The target was the DUF3223 domain-containing protein from Serratia, or possibly a single domain of it, and the binder was a nanobody (VHH) of 112 residues. Residues are numbered sequentially along each chain, not by an antibody scheme.

Target sequence: MPYVINGTTYRTKADVTKQCQHILYSTAIGNPVMDDDYDFLISVFKNHDGWDDKIANGLNGITTGVAPEGTICFYLKTDAGLMDISFPHSIRCMKK

Starting nanobody: EVQLVESGGGLVQAGGSLRLSCVASGITDDDNQMAWYRQPPGNERDWVATIAGGIILYADSVKGRFTVSRDNAKNTLYLQMNSLEPEDTATYYCWDRLNEIWGQGTLVTVSS

The two are predicted to dock like this:
Amino acid sequence: MPYVINGTTYRTKADVTKQCQHILYSTAIGNPVMDDDYDFLISVFKNHDGWDDKIANGLNGITTGVAPEGTICFYLKTDAGLMDISFPHSIRCMKK
Amino acid sequence: EVQLVESGGGLVQAGGSLRLSCVASGITDDDNQMAWYRQPPGNERDWVATIAGGIILYADSVKGRFTVSRDNAKNTLYLQMNSLEPEDTATYYCWDRLNEIWGQGTLVTVSS
């Protein structure tokens, strides 16, 4: 079942995963995610079952970073600080 | 379904070397982020190293002594551990980012 994200069609969840990985690895650690990449990630992250809680204090952007446990991940910039968010979990939450 | 199986642990003298393997069953993603962690006896699990696409990161405590590598044809993640110290004694786990699963662990004991 195809997934349409930001006007682009993805055939499978694996295809969406590859795009998230591409954005993550091509955005220098600590840098903001910009433009179409930002819009794409928002469309993916909105599926996360904790989305409303994660953005409760506003949403000002997305950056990459290194978690204290050493993994490379995305962070939501909120008025309360950086909030981690899992793209694999978000993708698992995707419907249709 | 993906499962991770670590191997290569054992008893080794200080200054020695070991090579750990983590074999992933099923279809894996060459760009998937994988990591090694370790849990010393009676302590919390600590991060050791991460491989994510072309990016490799090491904890300061192991930098220069440990090398992570990946053989995509064999779906295997390696940790080459050199110049081992008693403080490296721990159960070593591999971790898979996409599936958010852990292996069973392999025990490394470094004696003085």

The starting design was modelled against a surface built from target helices, strands and loops. From CDR1, binder Asp29 and Asp31 both formed salt bridges with target Lys18. Asp29 also hydrogen-bonded to target Gln21, and the backbone of Asp31 did so to target Tyr25. Binder Gln33 lay against target Thr71 and Ile72, its side chain hydrogen-bonded to the Ile72 backbone. In CDR2, the Thr50 side chain held the backbone of target Gly70, while Ala52, Ile55 and Leu57 covered a greasy patch that included target Tyr25, Val66 and Ile72. The framework residues Tyr37 and Trp47 met target Glu69, and Trp47 also touched Gly70. From CDR3, Trp95 rested on target Thr71, Leu98 sat against target Thr17 and Phe87 with a backbone hydrogen bond to Arg92, and Glu100 formed a salt bridge with that same arginine.

Structures and binding effects alike were computed, not measured, so whether any of these designs truly binds is unknown. Each round tested one mutation on the parent sequence, meaning the best design so far, and a mutation was carried forward only if it improved on that parent.

The first round tested p.Thr50Asn, in CDR2, and the result was a large predicted loss. In the parent sequence, the Thr50 side chain hydrogen-bonded to the backbone of target Gly70. The variant could not be placed reliably, so its own contacts are unknown. Asparagine is bulkier than threonine and swaps a hydroxyl for an amide, which may have suited this spot poorly. The parent sequence was unchanged.

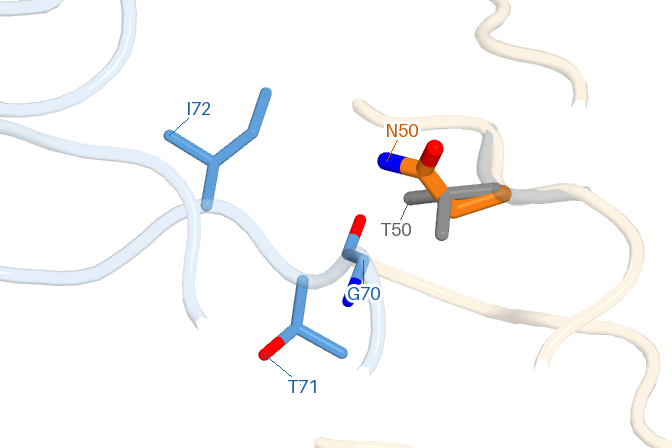
Close-up of p.Thr50Asn, laid onto the earlier design's pose, with the old side chain in gray, the new one in orange and target residues Gly70, Thr71 and Ile72 in blue. Dashes in these pictures mark polar contacts in a single prediction; the description keeps to bonds found in a majority of the models.

Next came p.Asp31Ser in CDR1, which strongly underperformed the parent sequence in silico. Asp31 had offered target Lys18 a salt bridge and target Tyr25 a backbone hydrogen bond. No trustworthy pose was obtained for the serine variant. Serine is uncharged, so it could not have kept the salt bridge, and that is a likely part of the loss. Aspartate stayed.

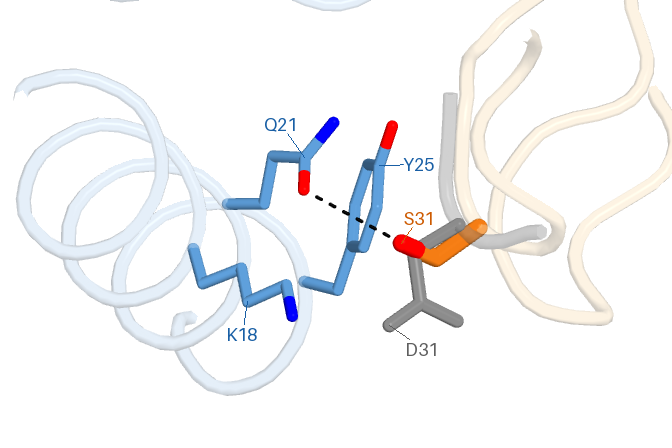
Close-up of p.Asp31Ser with target residues Lys18, Gln21 and Tyr25.

The same position was then given an amide in p.Asp31Asn, also a poorer predicted binder than the parent sequence, though not by the wide margin seen with serine. Asparagine is close to aspartate in size but has no charge to pair with target Lys18. The loss is therefore consistent with a need for negative charge here, although the variant's placement was again too uncertain to show which contacts survived. Asp31 was retained.

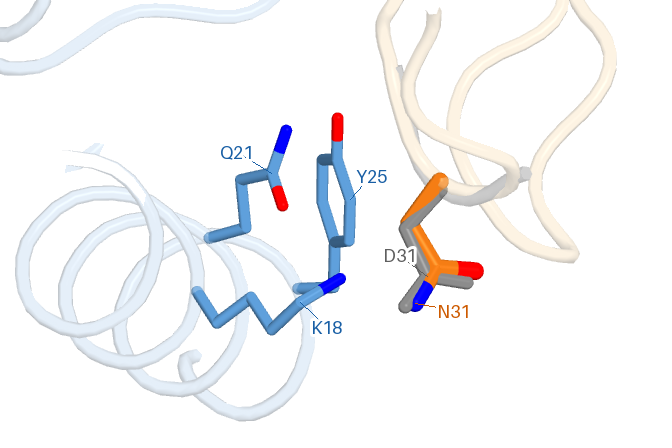
Close-up of p.Asp31Asn with target residues Lys18, Gln21 and Tyr25.

In CDR3, p.Leu98Trp was predicted to be harmful. Leu98 had lain against target Thr17 and Phe87, with its backbone hydrogen-bonded to target Arg92. Tryptophan is also hydrophobic but much larger, and its bulk may not have fitted the space leucine had filled. The model gave no dependable position for the variant, so this remains a guess. Leucine was kept.

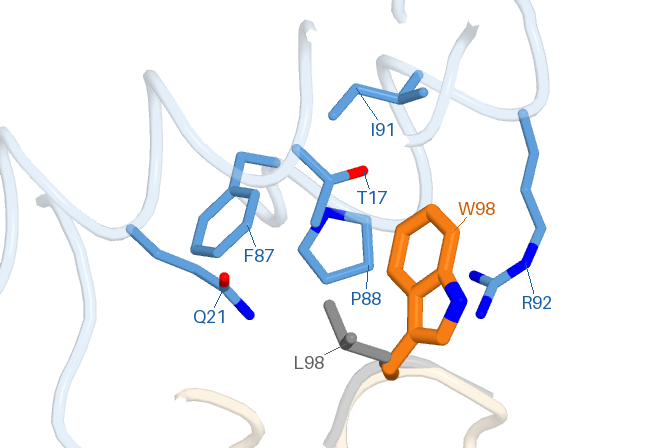
Close-up of p.Leu98Trp with target residues Thr17, Gln21, Phe87, Pro88, Ile91 and Arg92.

The following round tested p.Gln33Val in CDR1, and the predicted loss was large. The Gln33 side chain had hydrogen-bonded to the backbone of target Ile72 while resting on target Thr71 and Ile72. Valine could still offer a hydrophobic surface, but its side chain cannot hydrogen-bond, which probably explains at least some of the drop. Its actual contacts could not be read with any confidence. The parent sequence kept Gln33.

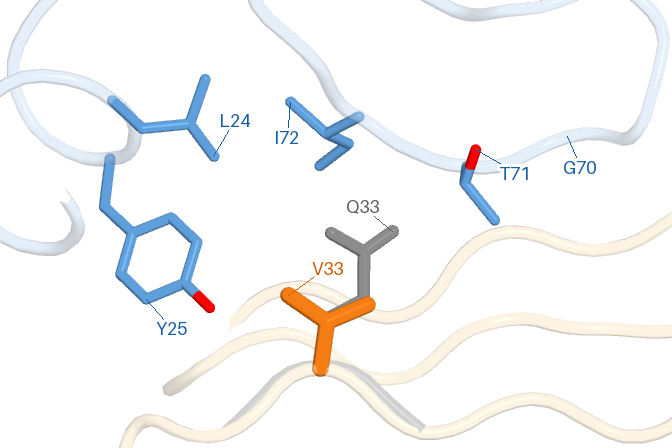
Close-up of p.Gln33Val, laid onto the earlier design's pose, with target residues Leu24, Tyr25, Gly70, Thr71 and Ile72.

With p.Asn32Asp, also in CDR1, the variant outperformed the parent sequence in silico. The contacts do not explain why: both asparagine and aspartate only grazed target Gln21 and Tyr25. The chemical change was the gain of a negative charge at nearly constant size, and that charge may have suited this part of the surface. The mutation was carried forward, so the parent sequence now had Asp32.

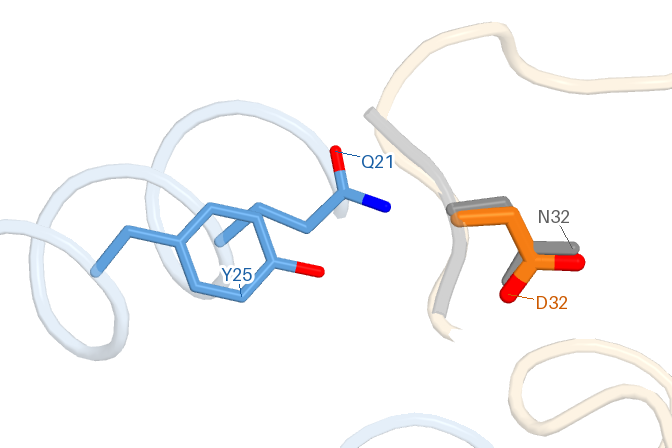
Close-up of p.Asn32Asp with target residues Gln21 and Tyr25.

Position 98 was revisited with p.Leu98Asp, and this variant was a better predicted binder than its parent. Leu98 had been in contact with target Thr17, Phe87 and Pro88, and its backbone had bonded to Arg92. Asp98 gave up most of that but kept Phe87 and gained a hydrogen bond to target Gln21. Around it, binder Asp32 also acquired a hydrogen bond to Gln21, and the Gln33 backbone gained one to Tyr25, while Asp29 lost its bond to Gln21 and both Gln33 and Trp95 drew away from Thr71. A small polar side chain may suit the neighborhood of Gln21 better than a greasy one. Asp98 joined Asp32 in the parent sequence.

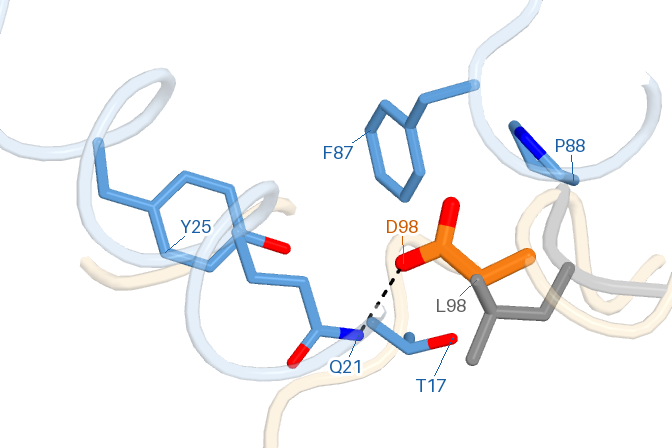
Close-up of p.Leu98Asp with target residues Thr17, Gln21, Tyr25, Phe87 and Pro88.

One residue earlier in CDR3, p.Arg97Glu brought a predicted loss. Arg97 had stretched across target Thr71 and Pro88. Glutamate still reached Thr71 but not Pro88, and binder Glu100 lost its own contact with Pro88 as well. Glutamate is shorter than arginine, so reduced reach is a plausible cause. Arg97 was kept.

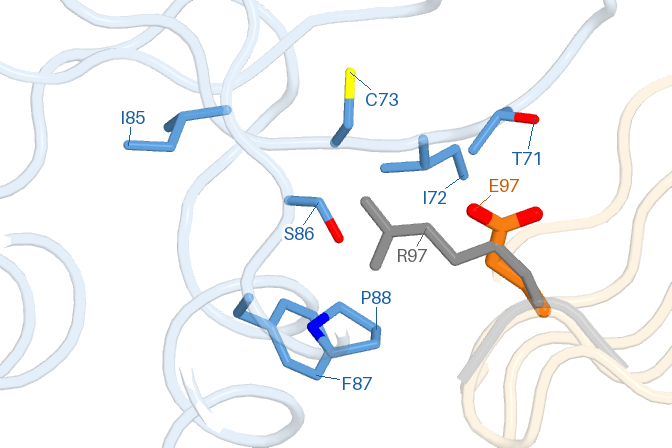
Close-up of p.Arg97Glu with target residues Thr71, Ile72, Cys73, Ile85, Ser86, Phe87 and Pro88.

The side chain was then removed altogether in p.Arg97Gly, and the variant fell far below the parent sequence in predicted binding. Only a faint touch on target Pro88 remained at this position, and Glu100 again lost Pro88. Binder Gln33 and Trp95 moved onto target Thr71, but this did not make up the difference. The result agrees with the idea that a long side chain is useful here. The parent sequence did not change.

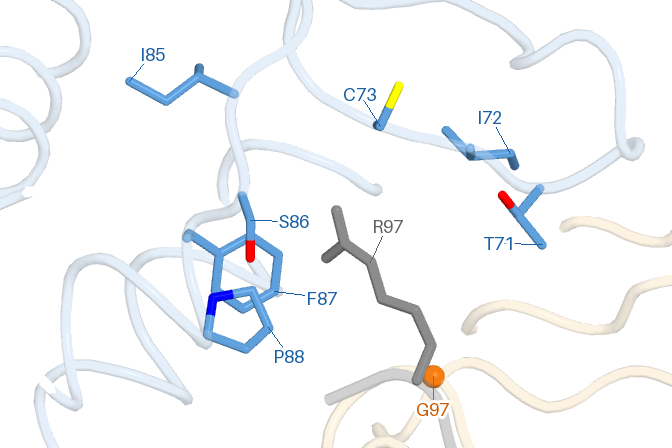
Close-up of p.Arg97Gly with target residues Thr71, Ile72, Cys73, Ile85, Ser86, Phe87 and Pro88.

Back in CDR1, p.Asp29Gln was predicted to be harmless, scoring about level with the parent sequence. Asp29 had touched target Lys18 and formed a salt bridge with it, whereas Gln29 held no lasting contact with the target. Binder Gln33 and Trp95 gained contact with target Thr71, while Arg97 lost Pro88. Those gains may have offset the lost salt bridge, though the contacts cannot settle it. With no improvement, Asp29 remained.

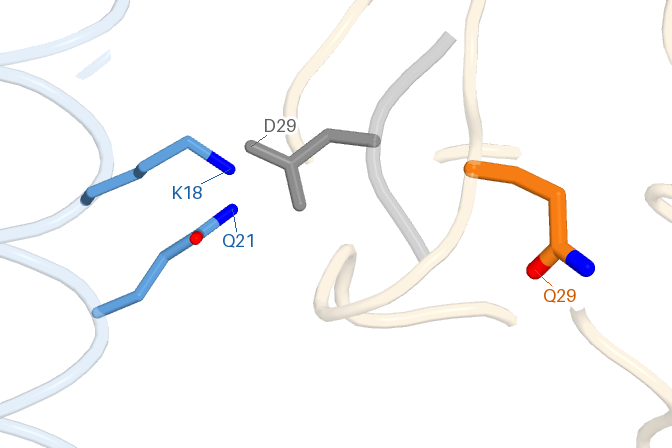
Close-up of p.Asp29Gln with target residues Lys18 and Gln21.

Another replacement at position 31, p.Asp31Leu, was predicted to be strongly harmful. The parent aspartate paired with target Lys18 and made its backbone hydrogen bond to target Tyr25. Leucine is hydrophobic and uncharged, a poor match for a lysine. As with the earlier changes at this position, the variant's pose was too unsure to interpret. The parent sequence held on to Asp31.

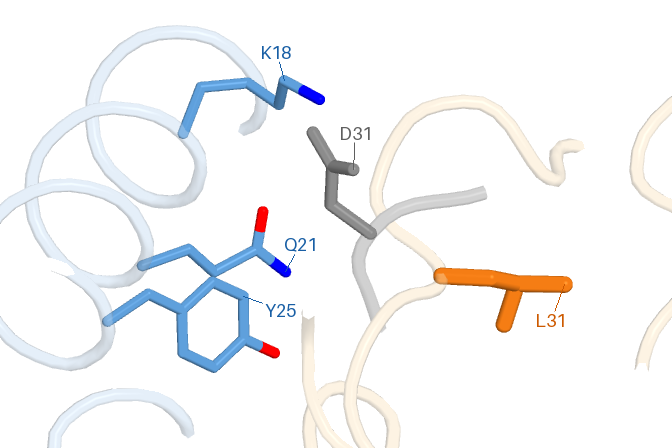
Close-up of p.Asp31Leu, laid onto the earlier design's pose, with target residues Lys18, Gln21 and Tyr25.

The next mutation, p.Asp29Asn, gave a predicted gain over the parent sequence. Asparagine gave up the salt bridge with target Lys18 but still lay against that lysine, and it added a hydrogen bond to target Gln21. Gln29, with the same amide on a longer side chain, had held neither residue, so the shorter length seems to suit this position. Asn29 was carried forward alongside Asp32 and Asp98.

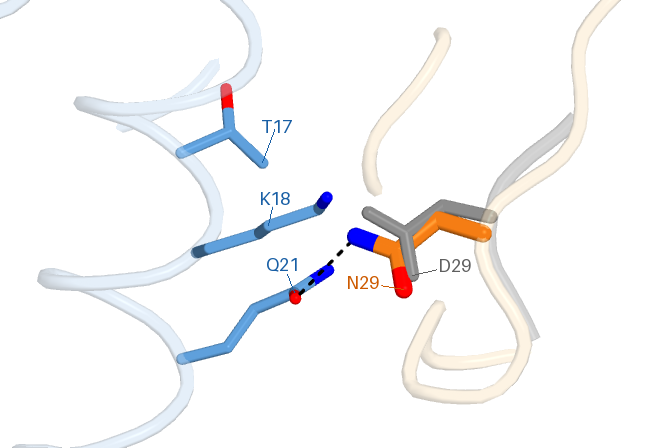
Close-up of p.Asp29Asn with target residues Thr17, Lys18 and Gln21.

In CDR2, p.Gly53Ile was a much poorer predicted binder than the parent sequence. Gly53 had made only slight contact with target Tyr25, and Ile53 did no better. Elsewhere, binder Gln33 gained contacts with target Tyr25 and Thr71, but Asn29 came off Lys18, the Asp31 backbone lost its hydrogen bond to Tyr25, and Arg97 lost Pro88. A bulky side chain in place of none may have disturbed the fit. Glycine stayed.

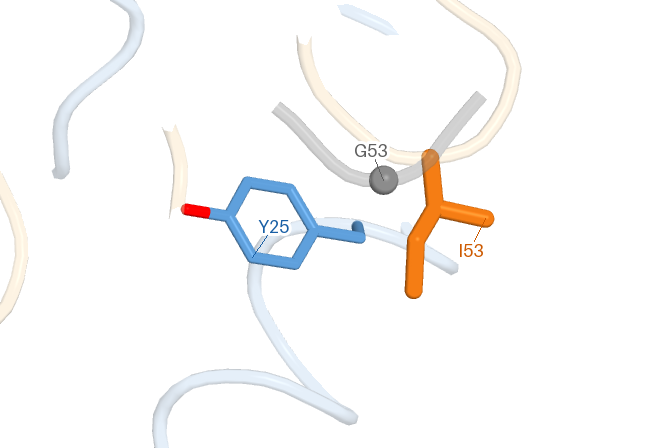
Close-up of p.Gly53Ile with target residue Tyr25.

A more conservative change at position 50, p.Thr50Ser, still underperformed the parent sequence in silico. Ser50 kept the side-chain hydrogen bond to the backbone of target Gly70, so losing that bond cannot be the reason. Serine lacks threonine's methyl group, and this small loss of hydrophobic surface may matter. Arg97 also lost target Pro88, while Gln33 gained Thr71. Threonine was retained.

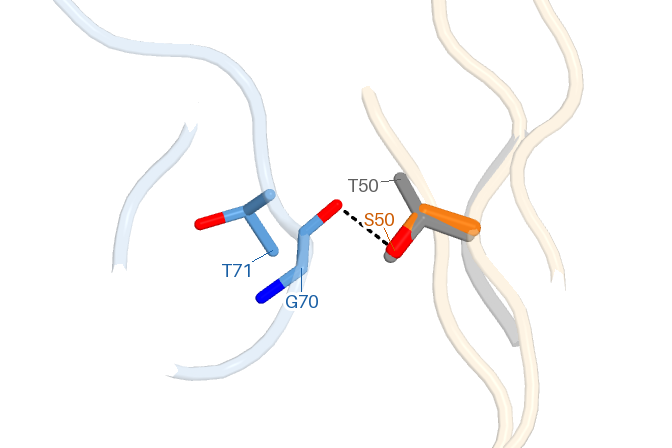
Close-up of p.Thr50Ser with target residues Gly70 and Thr71.

The round with p.Ala52Met, in CDR2, produced a large predicted loss despite a richer set of local contacts. Ala52 had touched only target Tyr25, whereas Met52 reached Leu24, Tyr25 and Ile72. Binder Arg97 also gained a hydrogen bond to the Ile72 backbone but lost Pro88, and Asn29 lost Lys18. The longer side chain may have cost more in fit than its contacts returned. Ala52 remained in the parent sequence.

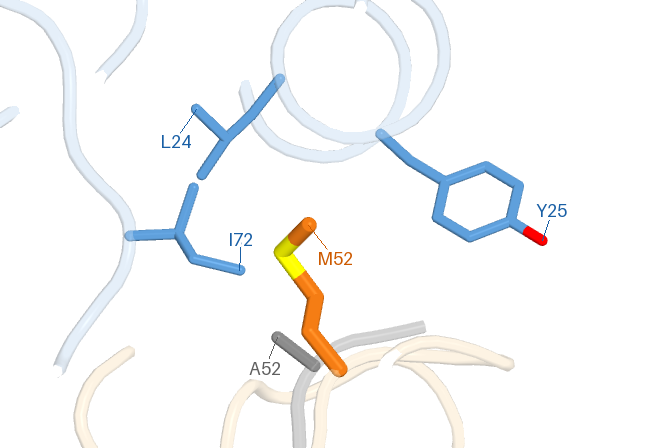
Close-up of p.Ala52Met with target residues Leu24, Tyr25 and Ile72.

An aromatic residue was placed at position 29 in p.Asn29Tyr, and the variant was predicted to bind far less well than the parent sequence. Asn29 had rested on target Lys18 and hydrogen-bonded to Gln21; Tyr29 kept no stable hold on the target. Its large ring was probably too big for a place that suited a compact amide. Gln33 gained target Thr71, and Arg97 lost Pro88. The parent sequence kept Asn29.

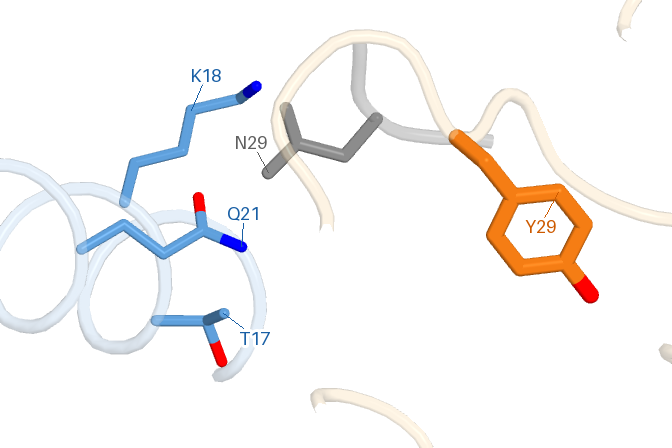
Close-up of p.Asn29Tyr with target residues Thr17, Lys18 and Gln21.

For p.Asp31Gln, the predicted loss was again large. By this stage, the modelled parent showed only the backbone hydrogen bond from Asp31 to target Tyr25, not the earlier salt bridge with Lys18, and Gln31 preserved that bond. The listed contacts therefore do not account for the size of the drop. Loss of negative charge near Lys18 is a possible cause, shared by every replacement tried here. Aspartate was kept.

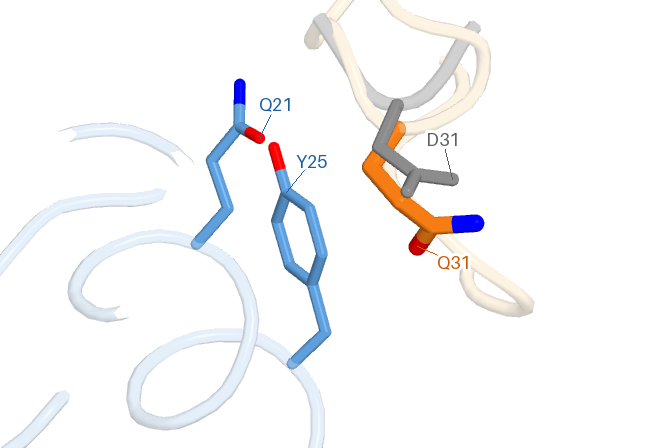
Close-up of p.Asp31Gln with target residues Gln21 and Tyr25.

With p.Gly53Leu, the variant was predicted to be markedly worse than the parent sequence. Leu53 made firmer contact with target Tyr25 than glycine had, yet Asn29 lost its contact with Lys18. As with isoleucine, the added bulk may have upset the surrounding fit, and the extra contact brought no net benefit. Gly53 was left in place.

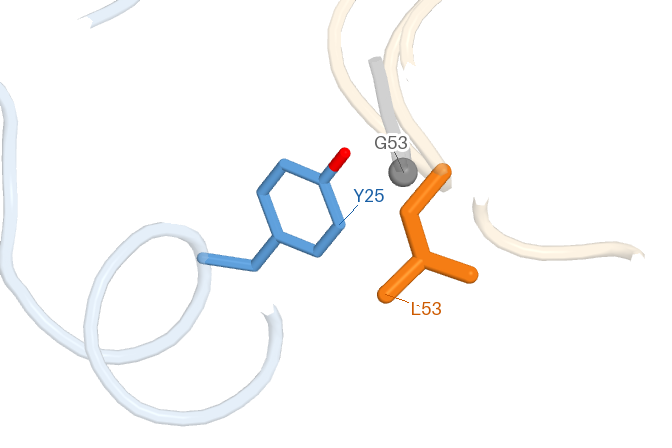
Close-up of p.Gly53Leu with target residue Tyr25.

The best design overall therefore carried p.Asp29Asn + p.Asn32Asp + p.Leu98Asp, and it was predicted to be a far better binder than the starting nanobody.

Best design: EVQLVESGGGLVQAGGSLRLSCVASGITNDDDQMAWYRQPPGNERDWVATIAGGIILYADSVKGRFTVSRDNAKNTLYLQMNSLEPEDTATYYCWDRDNEIWGQGTLVTVSS

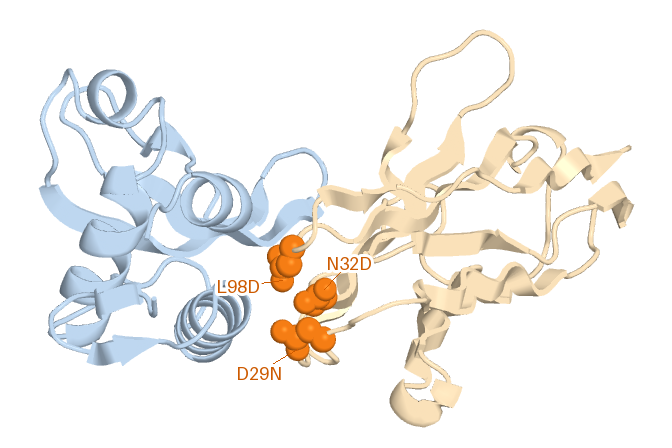
The whole final complex, with the target in pale blue, the nanobody in pale orange, and the side chains at positions 29, 32 and 98 that differ from the start shown as orange spheres.

In its confidently modelled interface, binder Asn29, Asp32 and Asp98 all hydrogen-bonded to target Gln21, with Asn29 also against Lys18 and Asp98 against Phe87. Arg97 spanned target Thr71, Phe87 and Pro88, and Glu100 held its salt bridge with Arg92.

Taken together, the predictions favor a binder that surrounds target Gln21 with small polar side chains. Position 29 favored asparagine; glutamine was no better than the original aspartate, and tyrosine was much worse. Position 32 favored aspartate over asparagine, for reasons the contacts left open. Position 98 favored aspartate over leucine, and tryptophan scored below leucine. Position 31 appears to need aspartate, since serine, asparagine, leucine and glutamine all lost ground; its negative charge near target Lys18 is the likeliest reason, not a proven one.

Along the target strands, position 33 favored glutamine, which can bond to the Ile72 backbone, over valine, the only alternative tried. Position 50 favored threonine: serine kept the bond to Gly70 and still scored worse, so both the hydroxyl and the methyl may count. Position 97 favored the long side chain of arginine, which reached Thr71 and Pro88, over glutamate or glycine.

Close to target Tyr25, the predictions favored keeping CDR2 small, with alanine at 52 and glycine at 53. Larger hydrophobic residues there are best avoided, because methionine and leucine added contacts and still scored far worse. Trp47, Ile55, Leu57 and Glu100 also touched the target in the final model, but none was varied, so their importance remains untested even in silico.